# Mutating a minibinder against actin-related protein 2/3 complex subunit 5-B

The target was actin-related protein 2/3 complex subunit 5-B.

Target sequence: MAKNTLSSRFRKVDIDEYDENKFVDDQLQEEPAEPQGPDEAEVDSLIRQGELLRAFQSALRNSPVNSKNQVAKERTQAIVLKVLTSFKSNEIEKAVNTLDPNGIDLLMKYIYKGFEKPTENSSAILLQWHEKAFVIGGLGSIVRVLTSRKTV

Starting binder sequence: SSNSESEEEEMELLLEVLIDLAEMLVENMKRDGGEDPEEVVEIFLSYAERIVDEVGMGEYKEEIVSIIKEIMYILLNQ

Computed backbone of the complex, before any changes:
């Protein structure tokens, strides 16, 4: 009874029909270094200073989307989640409003990954982030996250 | 086609999204064991009410929340 609900139908649509990265790769002259993730020391320093909006923006820079480097992905997920859980409820909307549409989609990817691999007591704050991102990105942002092959 | 049928399709998709989230939260709770199940249900139902209102589906709110609550308690009893 547990996992044969509607959500397993979304997961079955994990298909190869659409390679979002294919269109971009035609143009590369010199992009040898893959993004290695944000500057963790910078993010940690900003958190300690209480500069949470700047920490948030810094944590989302250089995201290793579609990277082969699983260590960089795991480090980035951890630091992003640390930033998200540092916010108070009334501060989240302002942070989400700093993002452009690509930023909303990126944030949503981290939120969903956070739901899949939670840390202690992260569910409540992740729901609040999801709410504010969802209000802006709509159902389309969720569909794109669930079907995207470019993972964080 | 772009009237009540389209609104009904959008509501069904919203419900599917909310159910998927509820399942993930219940699964997390069963794995970690650190969160109070009743508190998580209350938090999620409150979230679901807000999201339904924010997207303009308030007339479906009672039905959506009732469905989500029932599903979450079924999953918790497994």
């Amino acid at each position: 009874m547990a996992k044969n609900t509607l959500s397993s139908r979304f997961r079955k649509v994990d298909i190869d029909e659409y390679d979002e990265n294919k269109f971009v790769d035609d143009q590369l002259q010199e992009e040898p270094a893959e993004p290695q993730g944000p500057d963790e020391a910078e993010v940690d320093s900003l958190i300690r200073q209480g500069e949470l909006l700047r920490a948030f923006q810094s944590a989302l820079r250089n995201s290793p989307v579609n990277s082969k480097n699983q260590v960089a992905k795991e480090r980035t997920q951890a630091i992003v989640l640390k930033v998200l859980t540092s916010f108070k409820s009334n501060e989240i909307e302002k942070a989400v409003n700093t993002l452009d549409p690509n930023g909303i989609d990126l944030l949503m990817k981290y939120i969903y990954k956070g739901f899949e691999k939670p840390t202690e007591n992260s569910s409540a704050i992740l729901l609040q982030w999801h709410e504010k991102a969802f209000v802006i990105g709509g159902l389309g942002s969720i569909v794109r996250v669930l079907t995207s092959r470019k993972t964080v | 086609s772009s009237n009540s049928e389209s609104e009904e399709e959008e509501m069904e998709l919203l419900l599917e999204v909310l159910i998927d989230l509820a399942e993930m939260l219940v699964e997390n709770m069963k794995r970690d064991g650190g969160e109070d199940p009743e508190e998580v249900v209350e938090i999620f139902l409150s979230y679901a009410e807000r999201i339904v209102d924010e997207v303009g589906m308030g007339e479906y709110k009672e039905e959506i929340v009732s469905i989500i609550k029932e599903i979450m308690y079924i999953l918790l009893n497994q």

All structures and effects on binding described here were computational predictions, not measurements.

## The helices facing the target

Trial 1 put leucine in place of Met24 on helix 1 and phenylalanine in place of Val40 on helix 2. One would expect this variant to bind far more tightly than the starting design, and it became the incumbent, the design to beat. Met24 had rested against the target's Tyr112 and Phe115, whereas leucine met Phe115 and Glu116. Phe40 just reached the target's Ser123, where valine had no lasting partner. A less flexible side chain at 24 or more bulk at 40 may have helped, but these small contact changes hardly explained so large a gain.

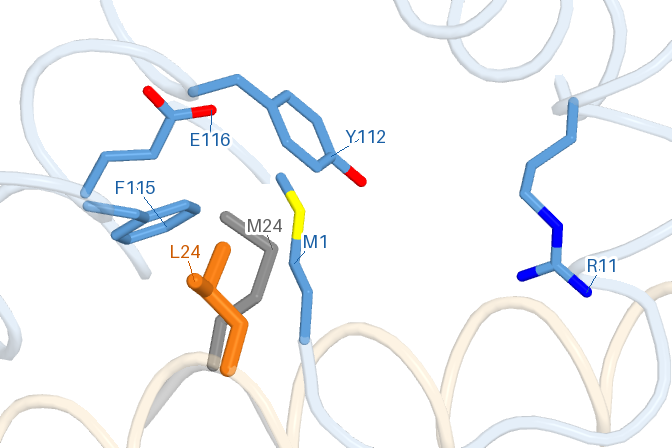
Leucine (orange) in place of Met24 (gray), with target residues including Tyr112, Phe115 and Glu116 (blue). Only one of the repeated predictions is pictured each time, with dashes for its possible hydrogen bonds; the text follows the consensus of the predictions, so the two can differ.

Trial 2 put alanine in place of Leu13, lysine in place of Glu23 and phenylalanine in place of Leu25, all on helix 1. The predicted consequence for complex formation was a loss, so the incumbent stayed. Alanine only grazed the target's Leu139, which leucine had covered. Phe25 kept the target's Leu127 but traded Phe115 for Ser123, and position 23 had no stable contact in either form. Poorer hydrophobic packing at 13 or 25 was a plausible cause.

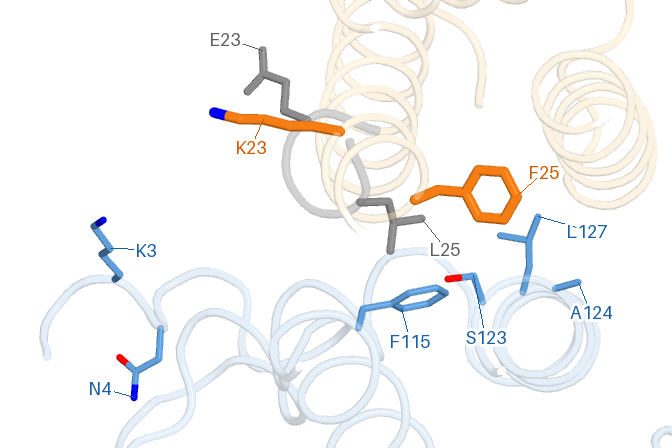
Phenylalanine in place of Leu25 and lysine in place of Glu23, with the target's Phe115, Ser123 and Leu127.

With glutamine in place of Glu54 on helix 2, in trial 3, the modelled association seemed to hold, and the incumbent was retained. Both side chains lay against the target's Val135, and glutamine added a hydrogen bond to its Glu131. An amide can donate a hydrogen bond to a carboxylate, but water competes for such partners, which may explain the lack of benefit.

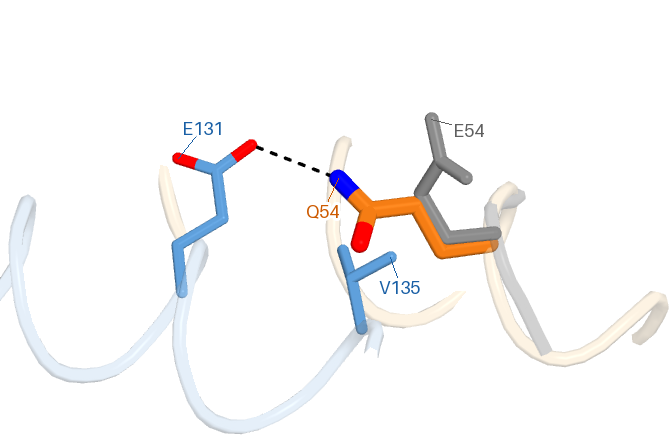
Glutamine in place of Glu54, with the target's Glu131 and Val135.

Trial 4 put phenylalanine in place of Glu10, glutamine in place of Asp20 and asparagine in place of Arg31, along helix 1. This variant would be expected to bind far more weakly than the incumbent, and it was discarded. Phe10 settled against the target's Leu139 and Gln20 against Leu146, while position 31 brushed Pro118 instead of Glu116. However, the binder shifted, and its Arg50 stopped packing against the target's Glu131. The new local contacts may have come at the expense of the overall fit.

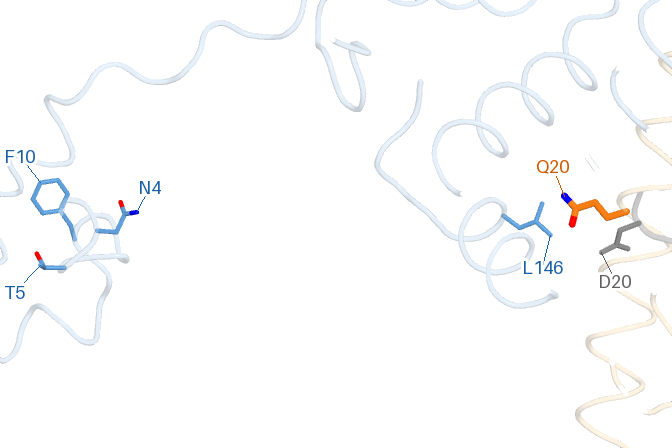
Glutamine in place of Asp20, with the target's Asn4, Thr5, Phe10 and Leu146.

Trial 5 put phenylalanine in place of Leu21 and tyrosine in place of Glu23, both on helix 1. The computed effect on complex formation was a large loss, and neither was kept. Leu21 had sat against the target's Phe115, while Glu23 had no lasting partner. The variant could not be placed reliably, so its contacts were unknown. Crowding by a rigid ring at 21 was a reasonable suspicion.

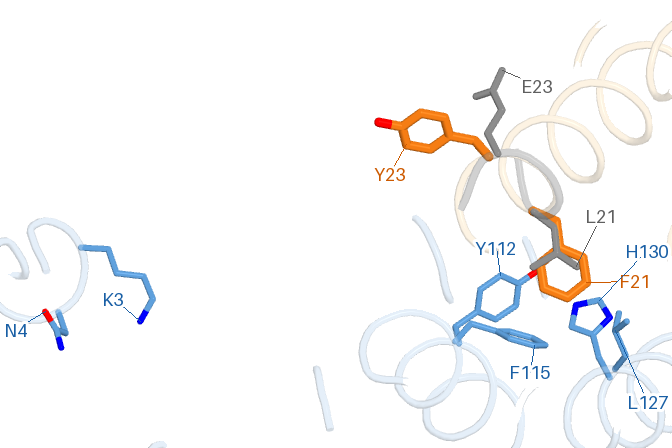
Phenylalanine in place of Leu21 and tyrosine in place of Glu23, with the target's Tyr112, Phe115, Leu127 and His130.

With glutamate in place of Asp20 and lysine in place of Ile51, in trial 6, the predicted association deteriorated sharply, and the incumbent stood. Asp20 had made no stable contact, but Ile51, on helix 2, had packed against the target's Glu131 and Phe134. No trustworthy arrangement of the complex emerged. Although lysine might look attractive near a glutamate, burying its charge beside an aromatic ring could have cost more than any pairing returned.

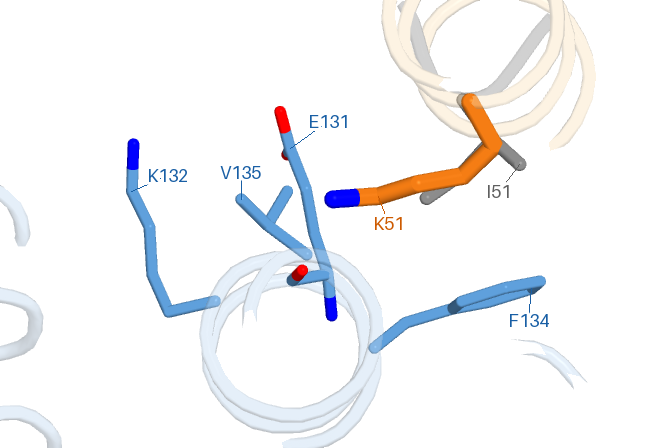
Lysine in place of Ile51, laid onto the earlier design's pose, with the target's Glu131, Lys132, Phe134 and Val135.

## The loop and its flanking helices

Trial 7 put threonine in place of Gly34, in the loop after helix 1. One would expect tighter binding than the incumbent's, and this variant took over. Glycine, lacking a side chain, had made no lasting contact, whereas threonine lay against Pro118 and Thr119 in a target loop. The binder's Asp32 also reached Pro118, Leu21 gained the target's His130, and Leu24 exchanged Glu116 for Tyr112. Threonine probably extended the contact surface, and may also have stiffened the loop.

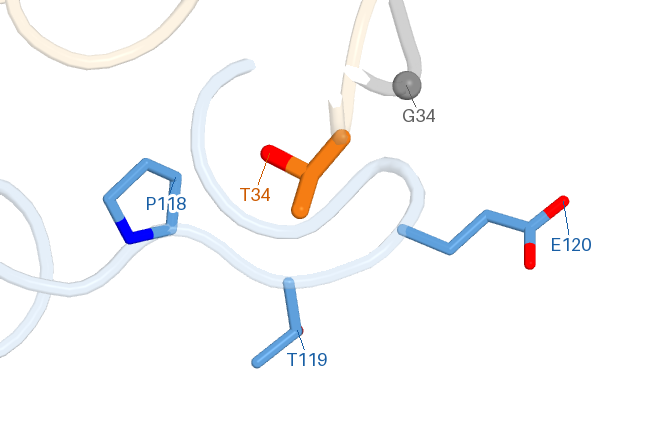
Threonine in place of Gly34, with the target's Pro118, Thr119 and Glu120.

Trial 8 combined isoleucine in place of Val17 with glutamine in place of Glu54. The pair made no appreciable difference to predicted complex formation and was set aside. On helix 1, valine had touched the target's Leu139 and Ile142, but the larger isoleucine kept only Ile142, so its extra carbon apparently added no useful packing. Gln54 again formed a hydrogen bond to the target's Glu131.

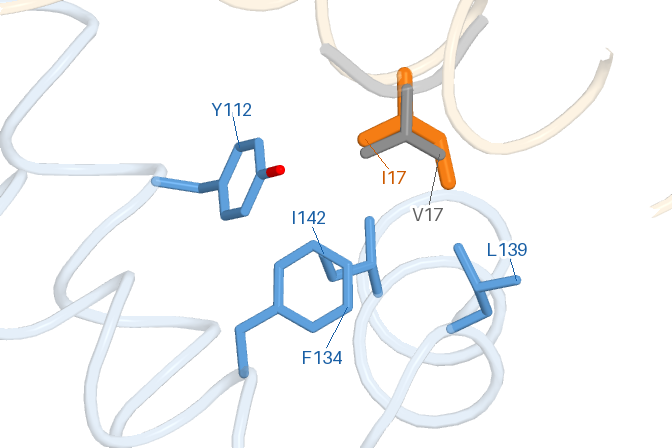
Isoleucine in place of Val17, with the target's Tyr112, Phe134, Leu139 and Ile142.

With isoleucine in place of Leu25, serine in place of Asp32 and glutamine in place of Glu54, in trial 9, the modelled association seemed to improve, and all three entered the incumbent. Positions 25 and 32 kept their target partners, Phe115 and Pro118, and Gln54 bonded to Glu131. The binder's Thr34 swapped packing against Pro118 for a hydrogen bond to its backbone, while Asn28 and Arg31 lost their bonds to the target's backbone. Since Gln54 had done little before, the gain may have come from 25 or 32, or from the combination.

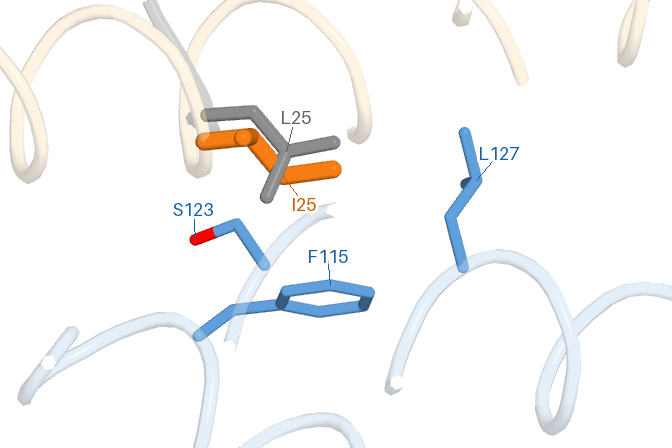
Isoleucine in place of Leu25, with the target's Phe115, Ser123 and Leu127.

Trial 10 put arginine in place of Gln54 and phenylalanine in place of Tyr60. The variant would be expected to bind about as tightly as the incumbent, which remained. Arginine stayed against the target's Val135 but lost the hydrogen bond to Glu131 and formed no salt bridge, again suggesting that this bond mattered little. Position 60, on helix 3, engaged the target in neither form.

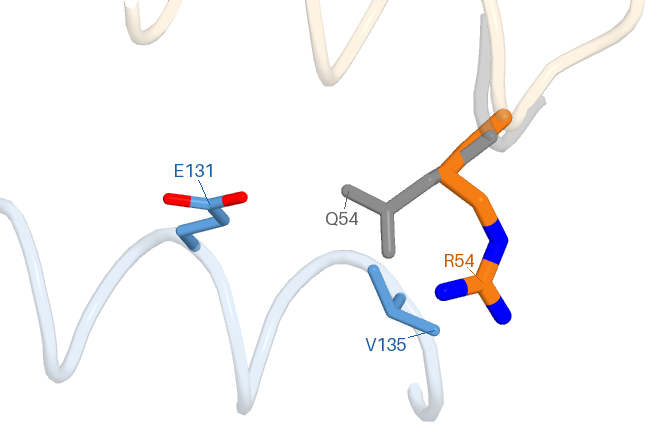
Arginine in place of Gln54, with the target's Glu131 and Val135.

## The hydrophobic face

Trial 11 restored methionine in place of Leu24. Predicted complex formation was essentially unchanged, and leucine stayed. Both hydrophobic side chains lay against the target's Tyr112 and Phe115, and the binder's Ile43 picked up the target's Ala124. This hinted that Phe40 had mattered in trial 1, although the surrounding binder had changed since then.

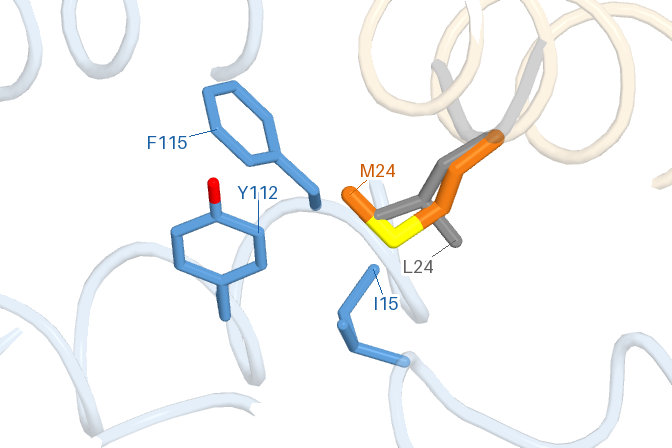
Methionine in place of Leu24, with the old binder laid onto the new pose beside the target's Ile15, Tyr112 and Phe115.

With phenylalanine in place of Leu14 and isoleucine in place of Phe44, in trial 12, the computed association appeared to hold, and neither was adopted. On helix 1, Phe14 met the target's Phe134 and Leu139 just as leucine had. On helix 2, the smaller Ile44 nearly lost touch with the target's Leu127, while the binder's Glu35 gained contact with the target's Thr119. Either both mutations were tolerated or their effects cancelled.

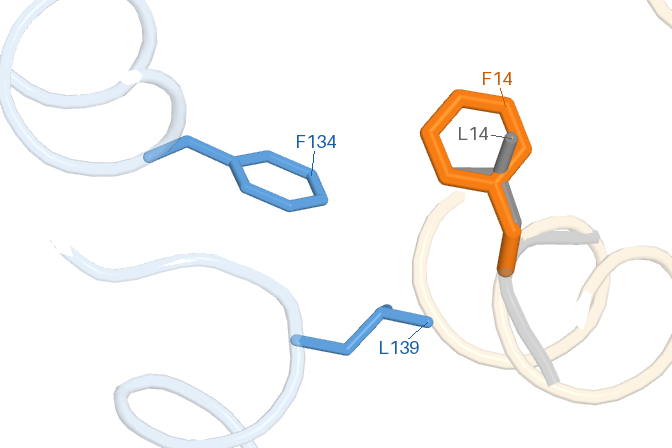
Phenylalanine in place of Leu14, with the target's Phe134 and Leu139.

Trial 13 put proline in place of Val17 and phenylalanine in place of Leu21. One would expect far weaker binding than the incumbent's, and the variant was dropped. Val17 had contacted the target's Leu139 and Ile142, and Leu21 had nestled among Tyr112, Phe115 and His130, but the variant found no dependable position. Proline, which cannot donate a backbone hydrogen bond, may have distorted helix 1, and phenylalanine may again have been too bulky.

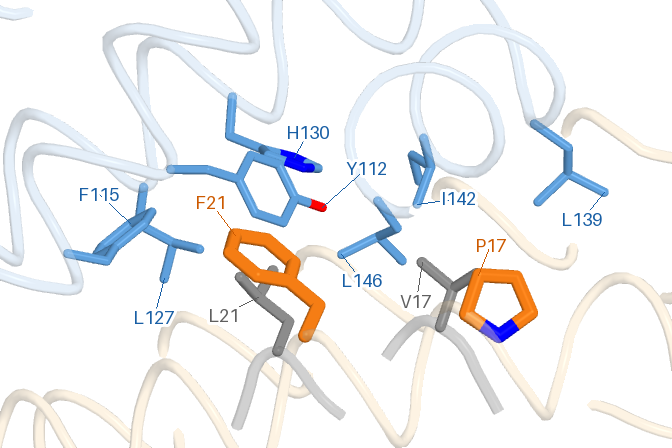
Proline in place of Val17 and phenylalanine in place of Leu21, with the target's Tyr112, Phe115, His130, Leu139 and Ile142.

Trial 14 put isoleucine in place of Arg50, tyrosine in place of Ile51 and leucine in place of Gln54, all on helix 2. The predicted consequence for complex formation was a large loss, leaving the incumbent in place. Ile50 could not keep arginine's salt bridge to the target's Glu131. Tyr51 formed hydrogen bonds to the target's His130 and the backbone of Glu131, and Leu54 gave up its bond to Glu131 while reaching Phe134. The binder shifted, and its Leu14 left Phe134. The missing charge pair or the bulk of tyrosine could have outweighed the added contacts.

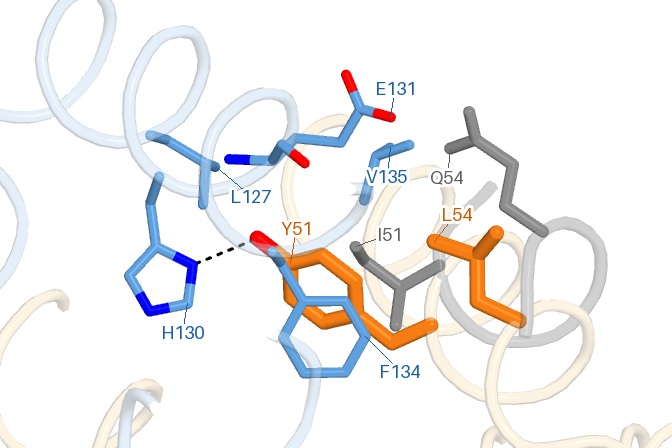
Tyrosine in place of Ile51 and leucine in place of Gln54, with the target's His130, Glu131, Phe134 and Val135.

With tyrosine in place of Leu21 and aspartate in place of Glu35, in trial 15, the modelled association deteriorated severely, and both were rejected. In the incumbent, Leu21 sat among the target's Tyr112, Phe115 and His130, while Glu35 in the loop bonded to the target's backbone from Asn121 to Ser123 and to the Ser123 side chain. The variant's placement was too uncertain to read. An aromatic ring at 21 had once more accompanied a large loss, though the shorter reach of aspartate could have contributed.

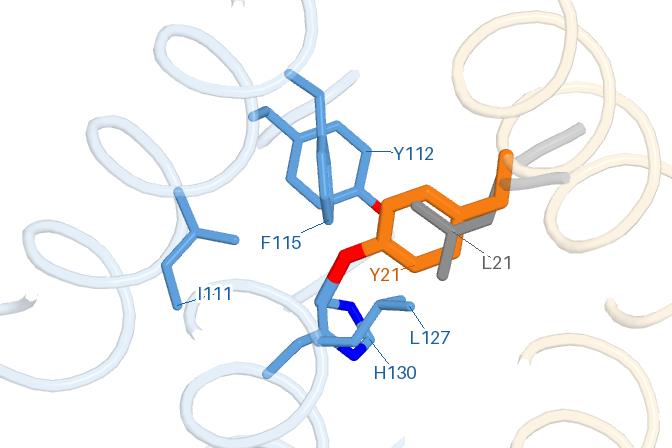
Tyrosine in place of Leu21, with the target's Tyr112, Phe115, Leu127 and His130.

## Around the hydrophobic face

Trial 16 put arginine in place of Lys69 on helix 3. This variant would be expected to bind about as tightly as the incumbent, and it was not kept. Neither side chain made lasting contact with the target, and the positive charge was preserved, so the interface had little reason to respond.

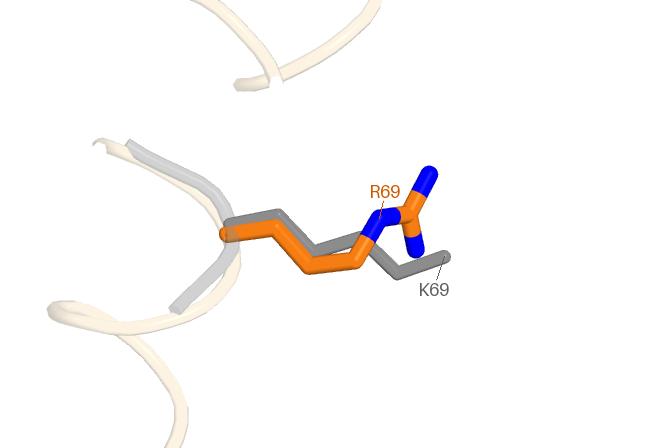
Arginine in place of Lys69, with no target residue close enough to be drawn.

Trial 17 put phenylalanine in place of Leu24. It made no clear difference to computed complex formation, so leucine remained. The ring kept the target's Tyr112 and Phe115 and added Glu116, and the binder's Ile43 again reached the target's Ala124. With leucine, methionine and phenylalanine faring alike, position 24 appeared to accept hydrophobic side chains of several shapes.

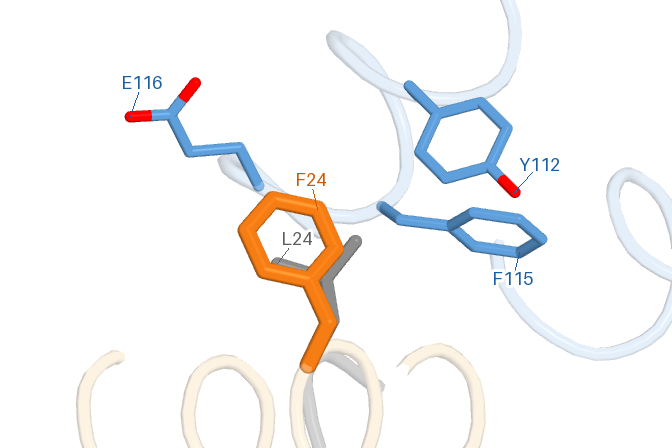
Phenylalanine in place of Leu24, with the target's Tyr112, Phe115 and Glu116.

With glycine in place of Leu13 and methionine in place of Glu35, in trial 18, the predicted association seemed to hold, and the incumbent stayed. Glycine scarcely reached the target's Leu139, and methionine lost glutamate's hydrogen bonds, only brushing the target's Asn121. The binder's Thr34 also went from bonding with the target's Pro118 back to packing against it. The contacts did not explain why these losses cost so little, but neither original side chain appeared essential.

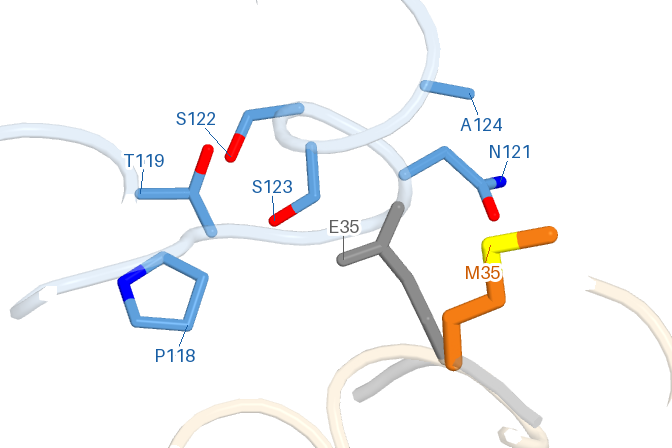
Methionine in place of Glu35, with the target's Pro118, Thr119, Asn121, Ser122 and Ser123.

Trial 19 put histidine in place of Tyr47 on helix 2. One would expect about the same binding as the incumbent's, and tyrosine was retained. Histidine preserved the packing against the target's Leu127 and Glu131 and the hydrogen bond to His130. Nearby, the target's Phe134 lost the binder's Leu14 but gained Gln54 and Val55. Either ring, each with a polar group, seemed able to do this job.

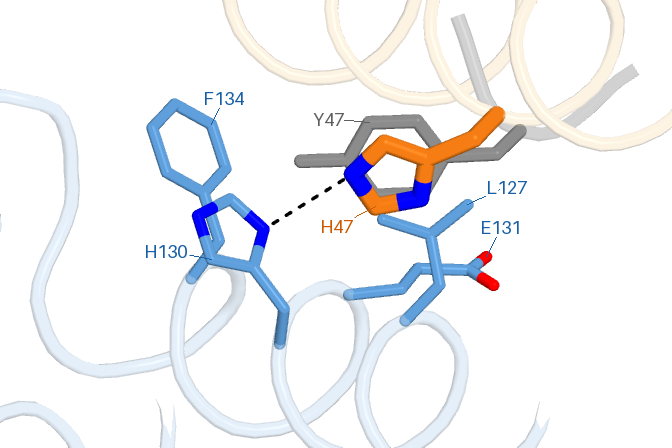
Histidine in place of Tyr47, with the target's Leu127, His130, Glu131 and Phe134.

## The interface as a whole

The best design was the incumbent from trial 9, predicted to bind far more tightly than the starting binder. It carried Leu24 and Phe40 from trial 1, Thr34 from trial 7, and Ile25, Ser32 and Gln54 from trial 9.

Final binder sequence: SSNSESEEEEMELLLEVLIDLAELIVENMKRSGTEDPEEFVEIFLSYAERIVDQVGMGEYKEEIVSIIKEIMYILLNQ

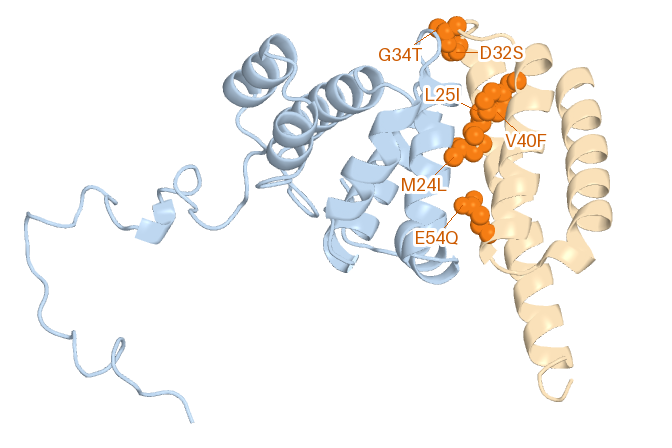
The whole final complex, with the target in pale blue, the binder in pale orange and the side chains that differ from the start as orange spheres.

The predictions favored a hydrophobic stripe along helix 1. Binder positions 14 and 17 covered the target's Phe134, Leu139 and Ile142, while 21, 24 and 25 gathered around its Phe115. Leucine was the preferred residue at 21, whereas 24 tolerated several nonpolar shapes. On helix 2, the favored design set Phe40 and Phe44 against the target's Leu127, a hydrogen-bonding ring at 47 beside His130, Arg50 against Glu131 and an aliphatic Ile51 against Phe134. Position 54 accepted polar side chains of differing charge. In the loop, threonine at 34, facing the target's Pro118 and Thr119, was the only mutation to improve predicted binding when tried alone.

The predictions argued against aromatic rings at 21, proline within helix 1, lysine or tyrosine at 51 and removal of the charge at 50, although each was tried only alongside other mutations. They favored keeping the fit of the hydrophobic face and extending it at the loop, and they disfavored variants that gained contacts while shifting the binder on the target.